# A nanobody against a Dubosiella head-tail connector protein

The target is a head-tail connector protein from Dubosiella, or possibly one domain of it.

Target sequence: MTPDEKYLDLLKSDLQRSGRNDQDEYLQELIEAAKEEIKGYGVKYTDSSDYTSVLVSYASFLFRSRAEMNYDRTMPRHLDRRIKQMIWKQVRDDE

Starting nanobody: EVQLVESGGGQVETGGSLRLSCQASGSTSIIAAMAWFRQRPGKEREFVATIIIKMDDTTYGSSVKGRFTISRDNAKSTVYLQMNSLKPEDTAVYYCYARGRDGNSWGQGTQVTVSS

A model of the two together, with the target as the first chain:
Amino acid sequence: MTPDEKYLDLLKSDLQRSGRNDQDEYLQELIEAAKEEIKGYGVKYTDSSDYTSVLVSYASFLFRSRAEMNYDRTMPRHLDRRIKQMIWKQVRDDE
Amino acid sequence: EVQLVESGGGQVETGGSLRLSCQASGSTSIIAAMAWFRQRPGKEREFVATIIIKMDDTTYGSSVKGRFTISRDNAKSTVYLQMNSLKPEDTAVYYCYARGRDGNSWGQGTQVTVSS
Repeated sequence: MTPDEKYLDLLKSDLQRSGRNDQDEYLQELIEAAKEEIKGYGVKYTDSSDYTSVLVSYASFLFRSRAEMNYDRTMPRHLDRRIKQMIWKQVRDDE
Repeated sequence: EVQLVESGGGQVETGGSLRLSCQASGSTSIIAAMAWFRQRPGKEREFVATIIIKMDDTTYGSSVKGRFTISRDNAKSTVYLQMNSLKPEDTAVYYCYARGRDGNSWGQGTQVTVSS
């Protein structure tokens, strides 16, 4: 299973859409958008459950924001904190 | 590509203050976080402070928390380290660091010497 296949499955699970395939193309687009947005904040890819969790959570945030026509891109507080903590940890390890 | 230039280092007595500056130039729009590290004599380089640009969030190493403050000037692509209540153990070469989307950059370092 590729990382992208794993992300799609996990995103579907988070959205309570497991076993549905009618939105796969759109959900994959959201996954790609999430990758670019967290990279813009300073998150680097790692082969870790922490990265996967942050990525899927962000893609889920994008899905819910767009479904509610909410163009204010303010993320939930817990996701904001997780992104900050991941960046801080990665910066400390960059030395 | 991003270039970093530190300034503001020098000699100061125990209890004194210094303000370090780090000017970024080049492709600065890709910078996601900036940080200060230091290398004390005979020690490995260690984390001092970081600021996450888009989230305006700061974090500090335990040995400097409460004494040092990292801040930035968005208009100038400049990051500062205000160092108060300096101690001899703060003597080190201080390095500016920028974490970008596609790569990281280090400054050349600036010496801070705290005398008794």

The site joins two mostly helical stretches of the target, K39 to K44 and D80 to E95, where Y41, I87, W88 and V91 offer hydrophobic surface among charged neighbors. Numbering is sequential along each chain and follows no antibody scheme. All structures and outcomes here are computed, with no experiment behind them.

Each mutant makes one swap in the current lead, the best nanobody so far.

## CDR1 and the target around G42

A32T, applied to the starting design, is predicted to favor binding. In CDR1, alanine only grazes target G40, Y41 and G42, whereas threonine rests against Y41 and G42, probably filling a small gap. This mutant becomes the current lead.

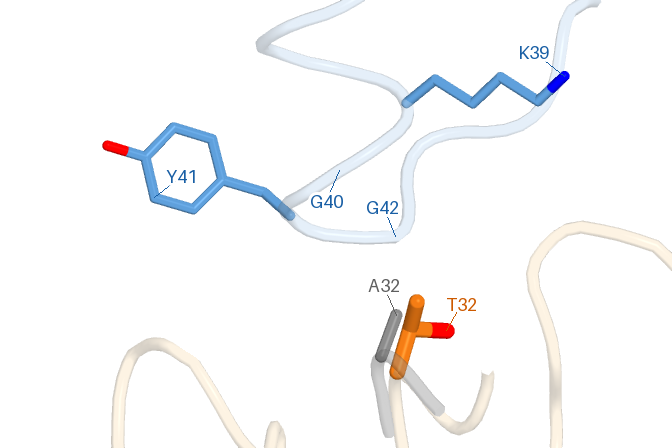
A32T beside target K39, G40, Y41 and G42, with the old side chain gray, the new one orange and target residues blue. These views use one predicted model apiece and draw its polar contacts as dashes; the text goes by what most predictions agree on, which may be fewer bonds.

## CDR2 and the target around K84 and W88

After T59I, predicted affinity is lower. Both side chains at this CDR2 position lie against target W88, so the contacts do not explain the loss. Extra hydrophobicity beside a tryptophan is no guarantee of a gain.

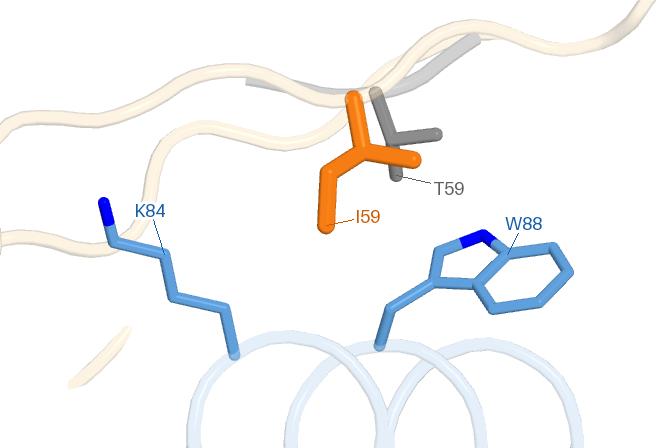
T59I beside target K84 and W88.

M55F reduces modelled binding. The CDR2 methionine touches target Y41, I83 and K84, and phenylalanine keeps these while adding D80. A flexible chain may fit this surface better than a rigid ring, even one that reaches more neighbors.

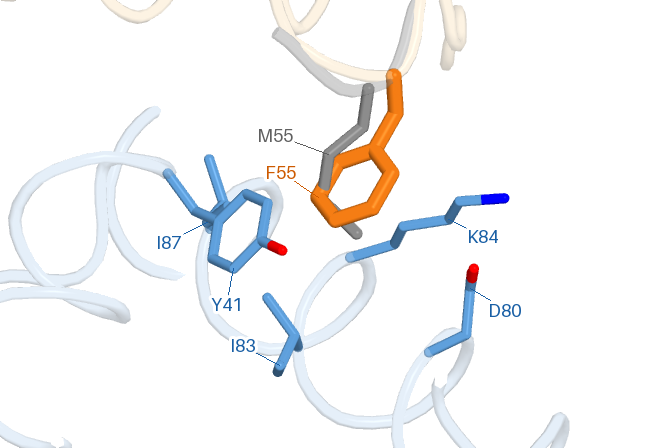
M55F among target Y41, D80, I83, K84 and I87.

The D57R mutant comes out far behind in predicted affinity. Aspartate forms a salt bridge with target K84 and a hydrogen bond to W88; with arginine, the nanobody cannot be placed reliably. A long cation beside K84 plausibly brings repulsion.

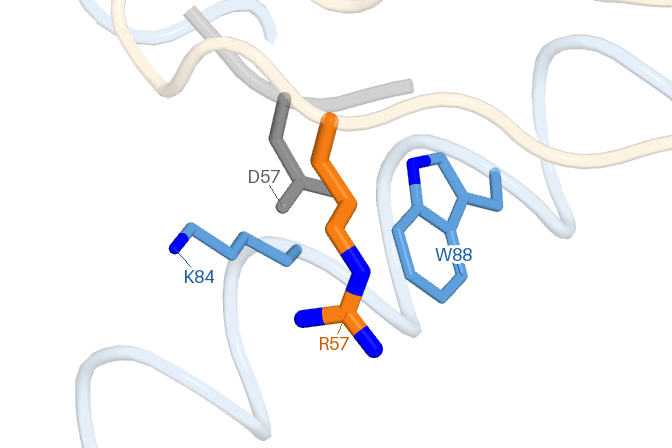
D57R beside target K84 and W88.

Binding after I52F is predicted to be much weaker. The CDR2 isoleucine nestles against target K84, I87 and W88, and the mutant yields no trustworthy bound arrangement. The ring may be the wrong shape for that space.

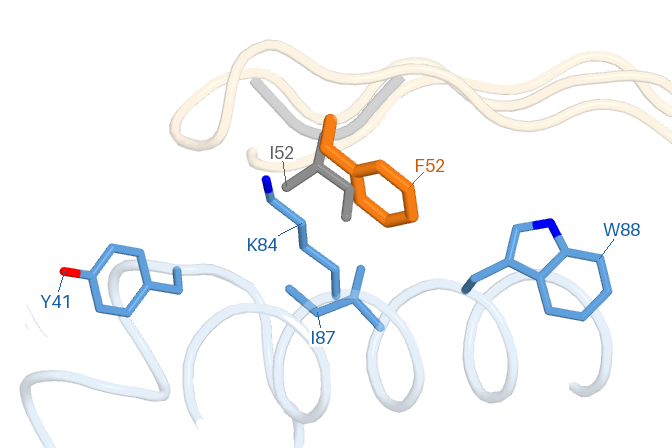
I52F among target Y41, K84, I87 and W88.

Applied to the current lead, D57A favors predicted binding. Alanine gives up the salt bridge and hydrogen bond but stays against target K84 and W88. Meanwhile, binder T50 meets target W88, and the backbone of binder Y60 hydrogen-bonds to target R92. Better seating of these neighbors may outweigh the lost polar bonds. The current lead now carries A32T and D57A.

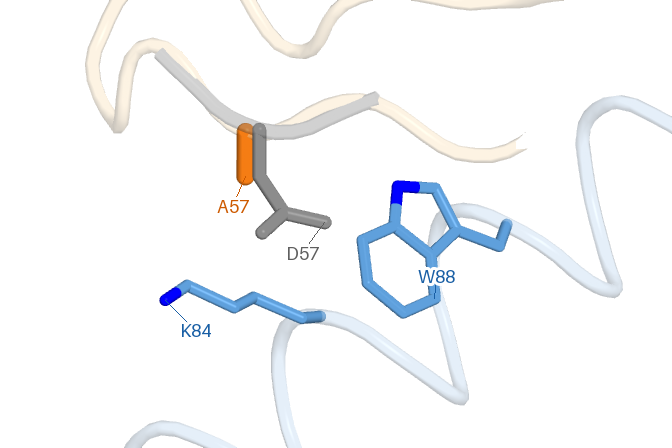
D57A beside target K84 and W88.

After K54R, computed affinity is about the same. Lysine in CDR2 leans on target Y41, and arginine, similarly long and positive, does so while also reaching G40. The current lead keeps K54.

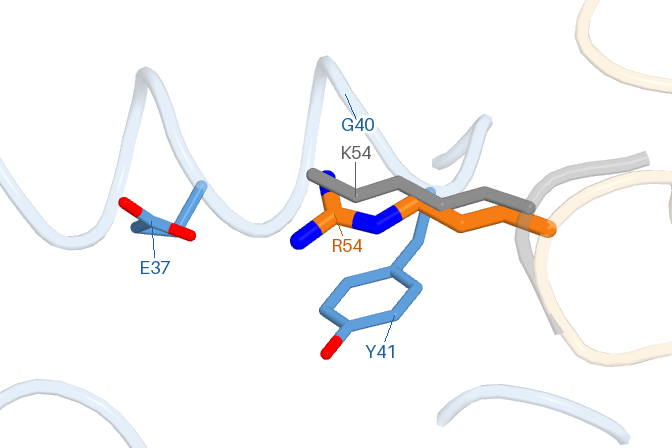
K54R near target E37, G40 and Y41.

A57L sharply reduces predicted binding. Leucine retains alanine's contact with target K84 but loses W88. Binder T50 also parts from target W88, and binder I52 from target K84, suggesting that leucine unsettles the surrounding CDR2.

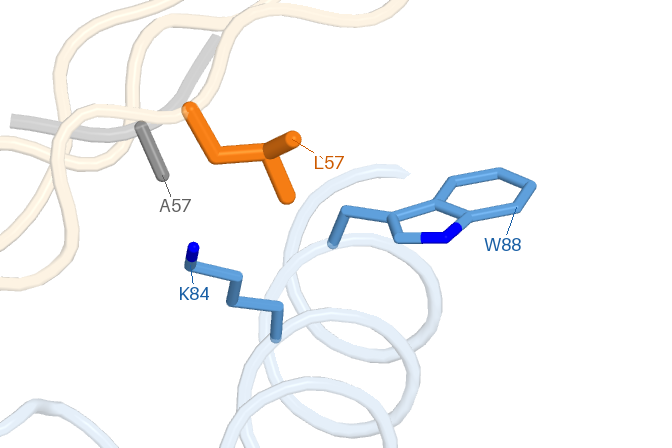
A57L beside target K84 and W88.

## CDR3 and the target's K44 and D94

The N104K mutant comes out about even in predicted affinity and is not kept. Asparagine hydrogen-bonds to target K44, while lysine merely brushes D94. That hydrogen bond appears dispensable, and the new charge forms no salt bridge.

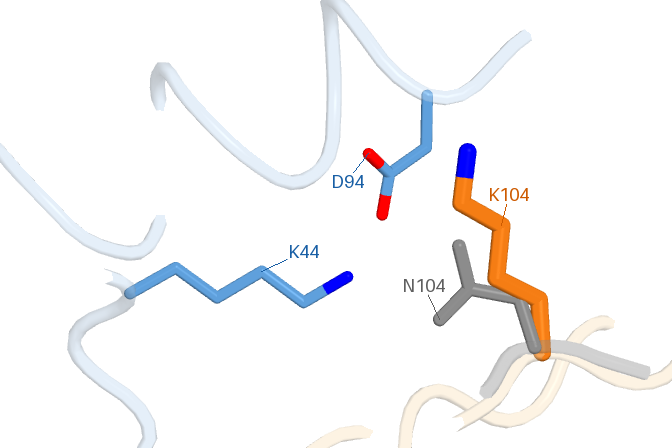
N104K near target K44 and D94.

Binding after R99K is expected to be far weaker. Arginine hydrogen-bonds to target Q90 and the G42 backbone, lies against K44, Q90 and V91, and pairs with D94. Lysine keeps only the D94 salt bridge and the like charge near K44. Positive charge alone seems unable to replace arginine's broad, hydrogen-bonding guanidinium group.

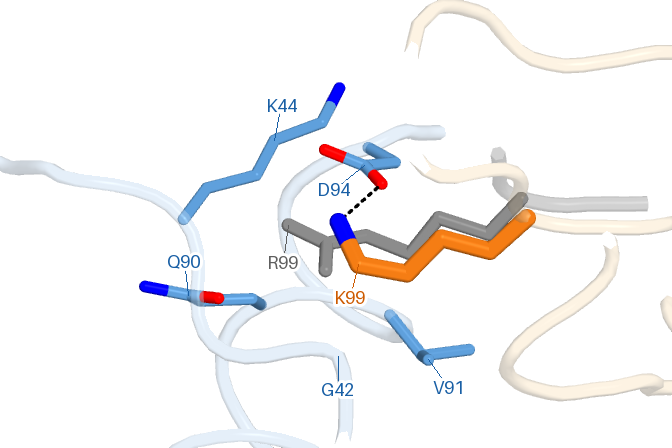
R99K among target G42, K44, Q90, V91 and D94.

## The loops across both target stretches

K54F disfavors binding in the model. Where lysine rests on target Y41, phenylalanine only skims G40 and Y41. Since arginine is tolerated here, reach and flexibility, or perhaps charge, seem more useful than an aromatic ring.

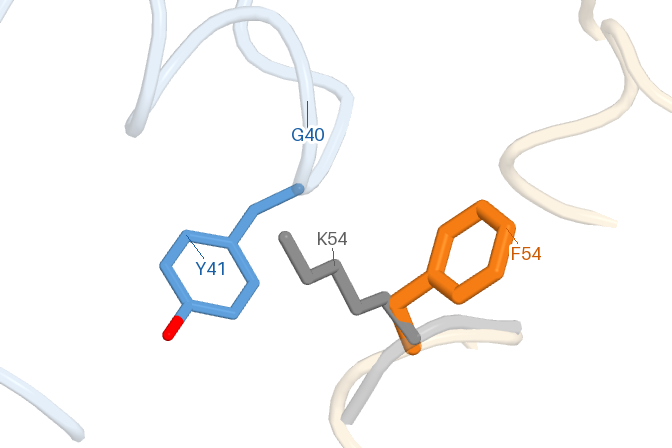
K54F near target G40 and Y41.

After A57W, predicted affinity is essentially unchanged, and alanine stays. Tryptophan likewise touches target K84 and W88, while binder F47 gains contact with that W88 and binder T50 loses it. Size alone therefore cannot explain position 57; tryptophan may escape leucine's penalty by staying against target W88.

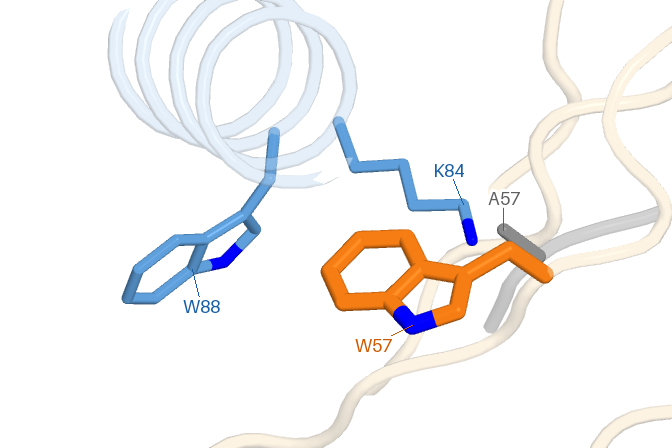
A57W beside target K84 and W88.

The reversion T32A reduces predicted binding. Threonine's contact with target G42 gives way to faint touches along G40 to G42. This supports the idea that threonine fills a gap, with either aspartate or alanine at binder position 57.

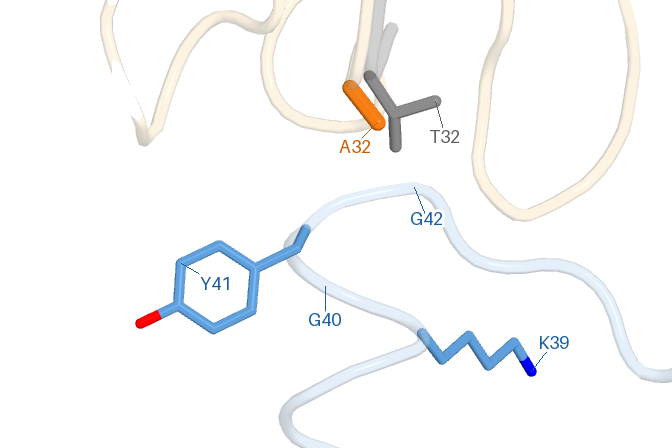
T32A beside target K39, G40, Y41 and G42.

The G100N mutant comes out roughly level in computed affinity, so glycine remains. This CDR3 position hydrogen-bonds to target K44 through its backbone, which asparagine also does. Binder N104 loses its own bond to target K44, again at no evident cost.

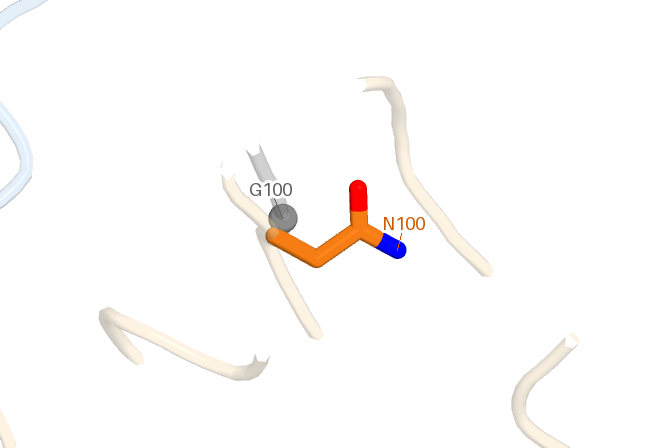
G100N, with no target residue close enough to be drawn.

Predicted binding after T59Q is about the same, and the swap is not adopted. Glutamine preserves threonine's contact with target W88, though binder Y60 loses its backbone bond to target R92. Given the earlier isoleucine result, this position may prefer a polar side chain.

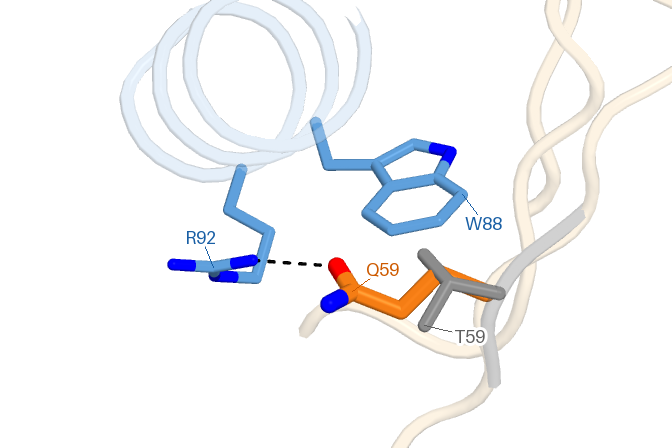
T59Q near target W88 and R92.

Applied to the current lead, I52Q strongly disfavors predicted binding. In place of isoleucine's fit against target K84, I87 and W88, there is no dependable model of the complex. Together with I52F, this suggests a need for both hydrophobicity and compact shape.

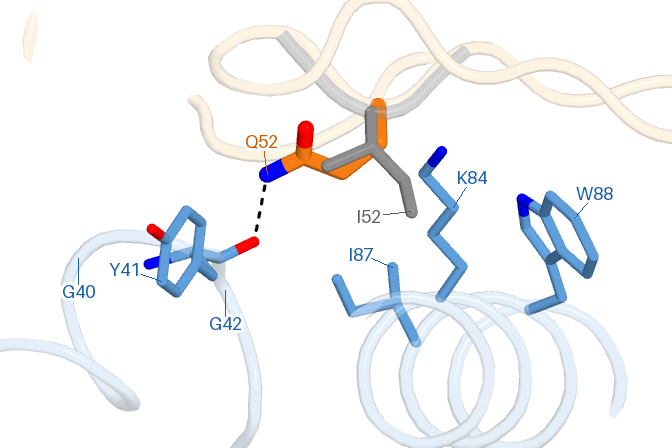
I52Q with target residues including Y41, K84, I87 and W88.

## CDR3 and the target helix from W88 to D94

After R99V, modelled affinity is much lower. Valine keeps only the contact with target V91, being too short and nonpolar to reproduce arginine's bonds. The hydrogen bonds from binder Y97 to target D94 and from binder G100 to target K44 also disappear.

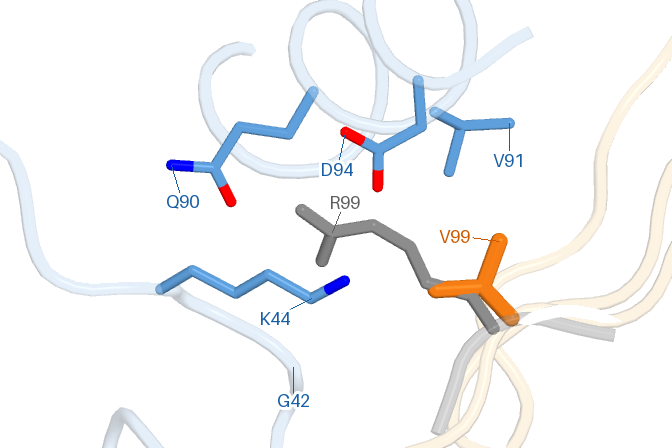
R99V among target G42, K44, Q90, V91 and D94.

Y97A greatly reduces predicted binding. Tyrosine lies against target D94 and hydrogen-bonds to it. With alanine, the nanobody shifts, bringing position 97 against target W88, while framework residues F37 and F47 leave target E95 and R92, respectively. The tyrosine probably helps set the whole binder's orientation.

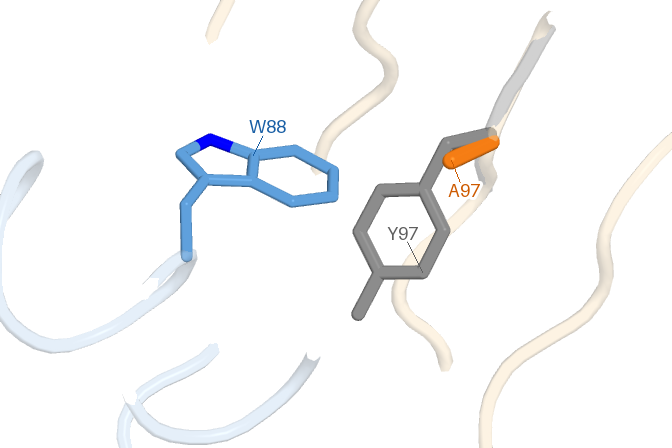
Y97A near target W88, with the old binder laid onto the new pose.

The R99H mutant falls far behind in predicted affinity. Histidine preserves much of arginine's packing and its bond to the target G42 backbone. However, it loses the hydrogen bond to target Q90 and trades the D94 salt bridge for a hydrogen bond. Read alongside lysine and valine, this suggests that charge, reach and hydrogen bonding are needed together.

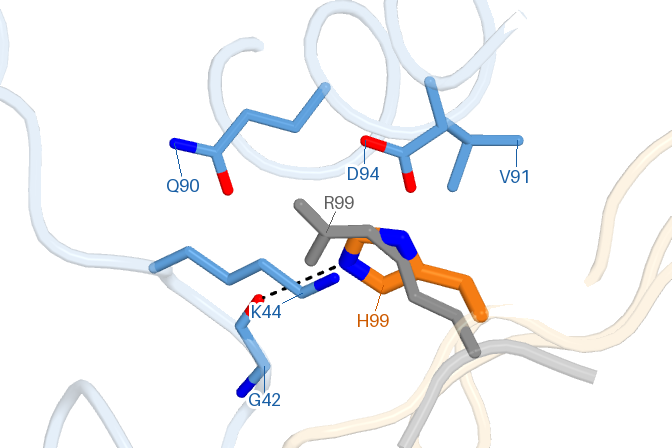
R99H among target G42, K44, Q90, V91 and D94.

## The interface as a whole

The best design carries A32T and D57A. It is predicted to bind better than the starting nanobody, with moderate confidence in the modelled interface.

Final sequence: EVQLVESGGGQVETGGSLRLSCQASGSTSIITAMAWFRQRPGKEREFVATIIIKMDATTYGSSVKGRFTISRDNAKSTVYLQMNSLKPEDTAVYYCYARGRDGNSWGQGTQVTVSS

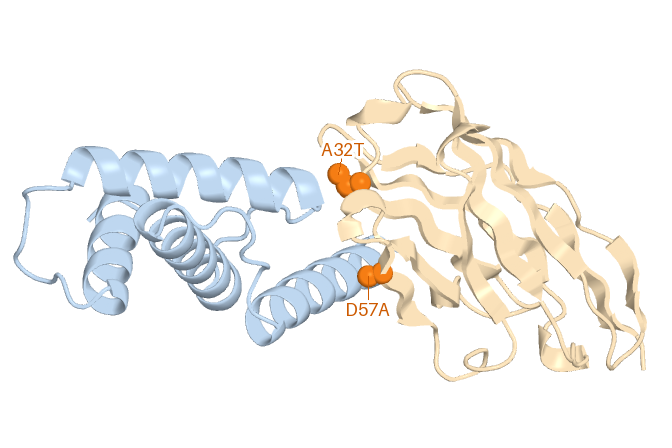
The final complex, with the target pale blue, the binder pale orange and the changed side chains, T32 and A57, as orange spheres.

The predictions favor a binder built around I52, Y97 and R99. Position 52 calls for a compact aliphatic side chain against target K84, I87 and W88, position 97 for tyrosine at target D94, and position 99 for arginine linking target G42 to Q90 and D94. Every replacement tried at these positions carries a large predicted cost, even lysine for arginine.

Around that core, the models favor threonine at binder position 32, methionine at 55 and a long, flexible cation at 54. Position 57 does better with alanine than aspartate and tolerates tryptophan, while 59 accepts threonine or glutamine. Positions 100 and 104 look more permissive, though each has only one swap as evidence. The predictions argue against arginine or leucine at 57, phenylalanine at 52, 54 or 55, and isoleucine at 59. On this target, local fit appears to matter more than added hydrophobic bulk.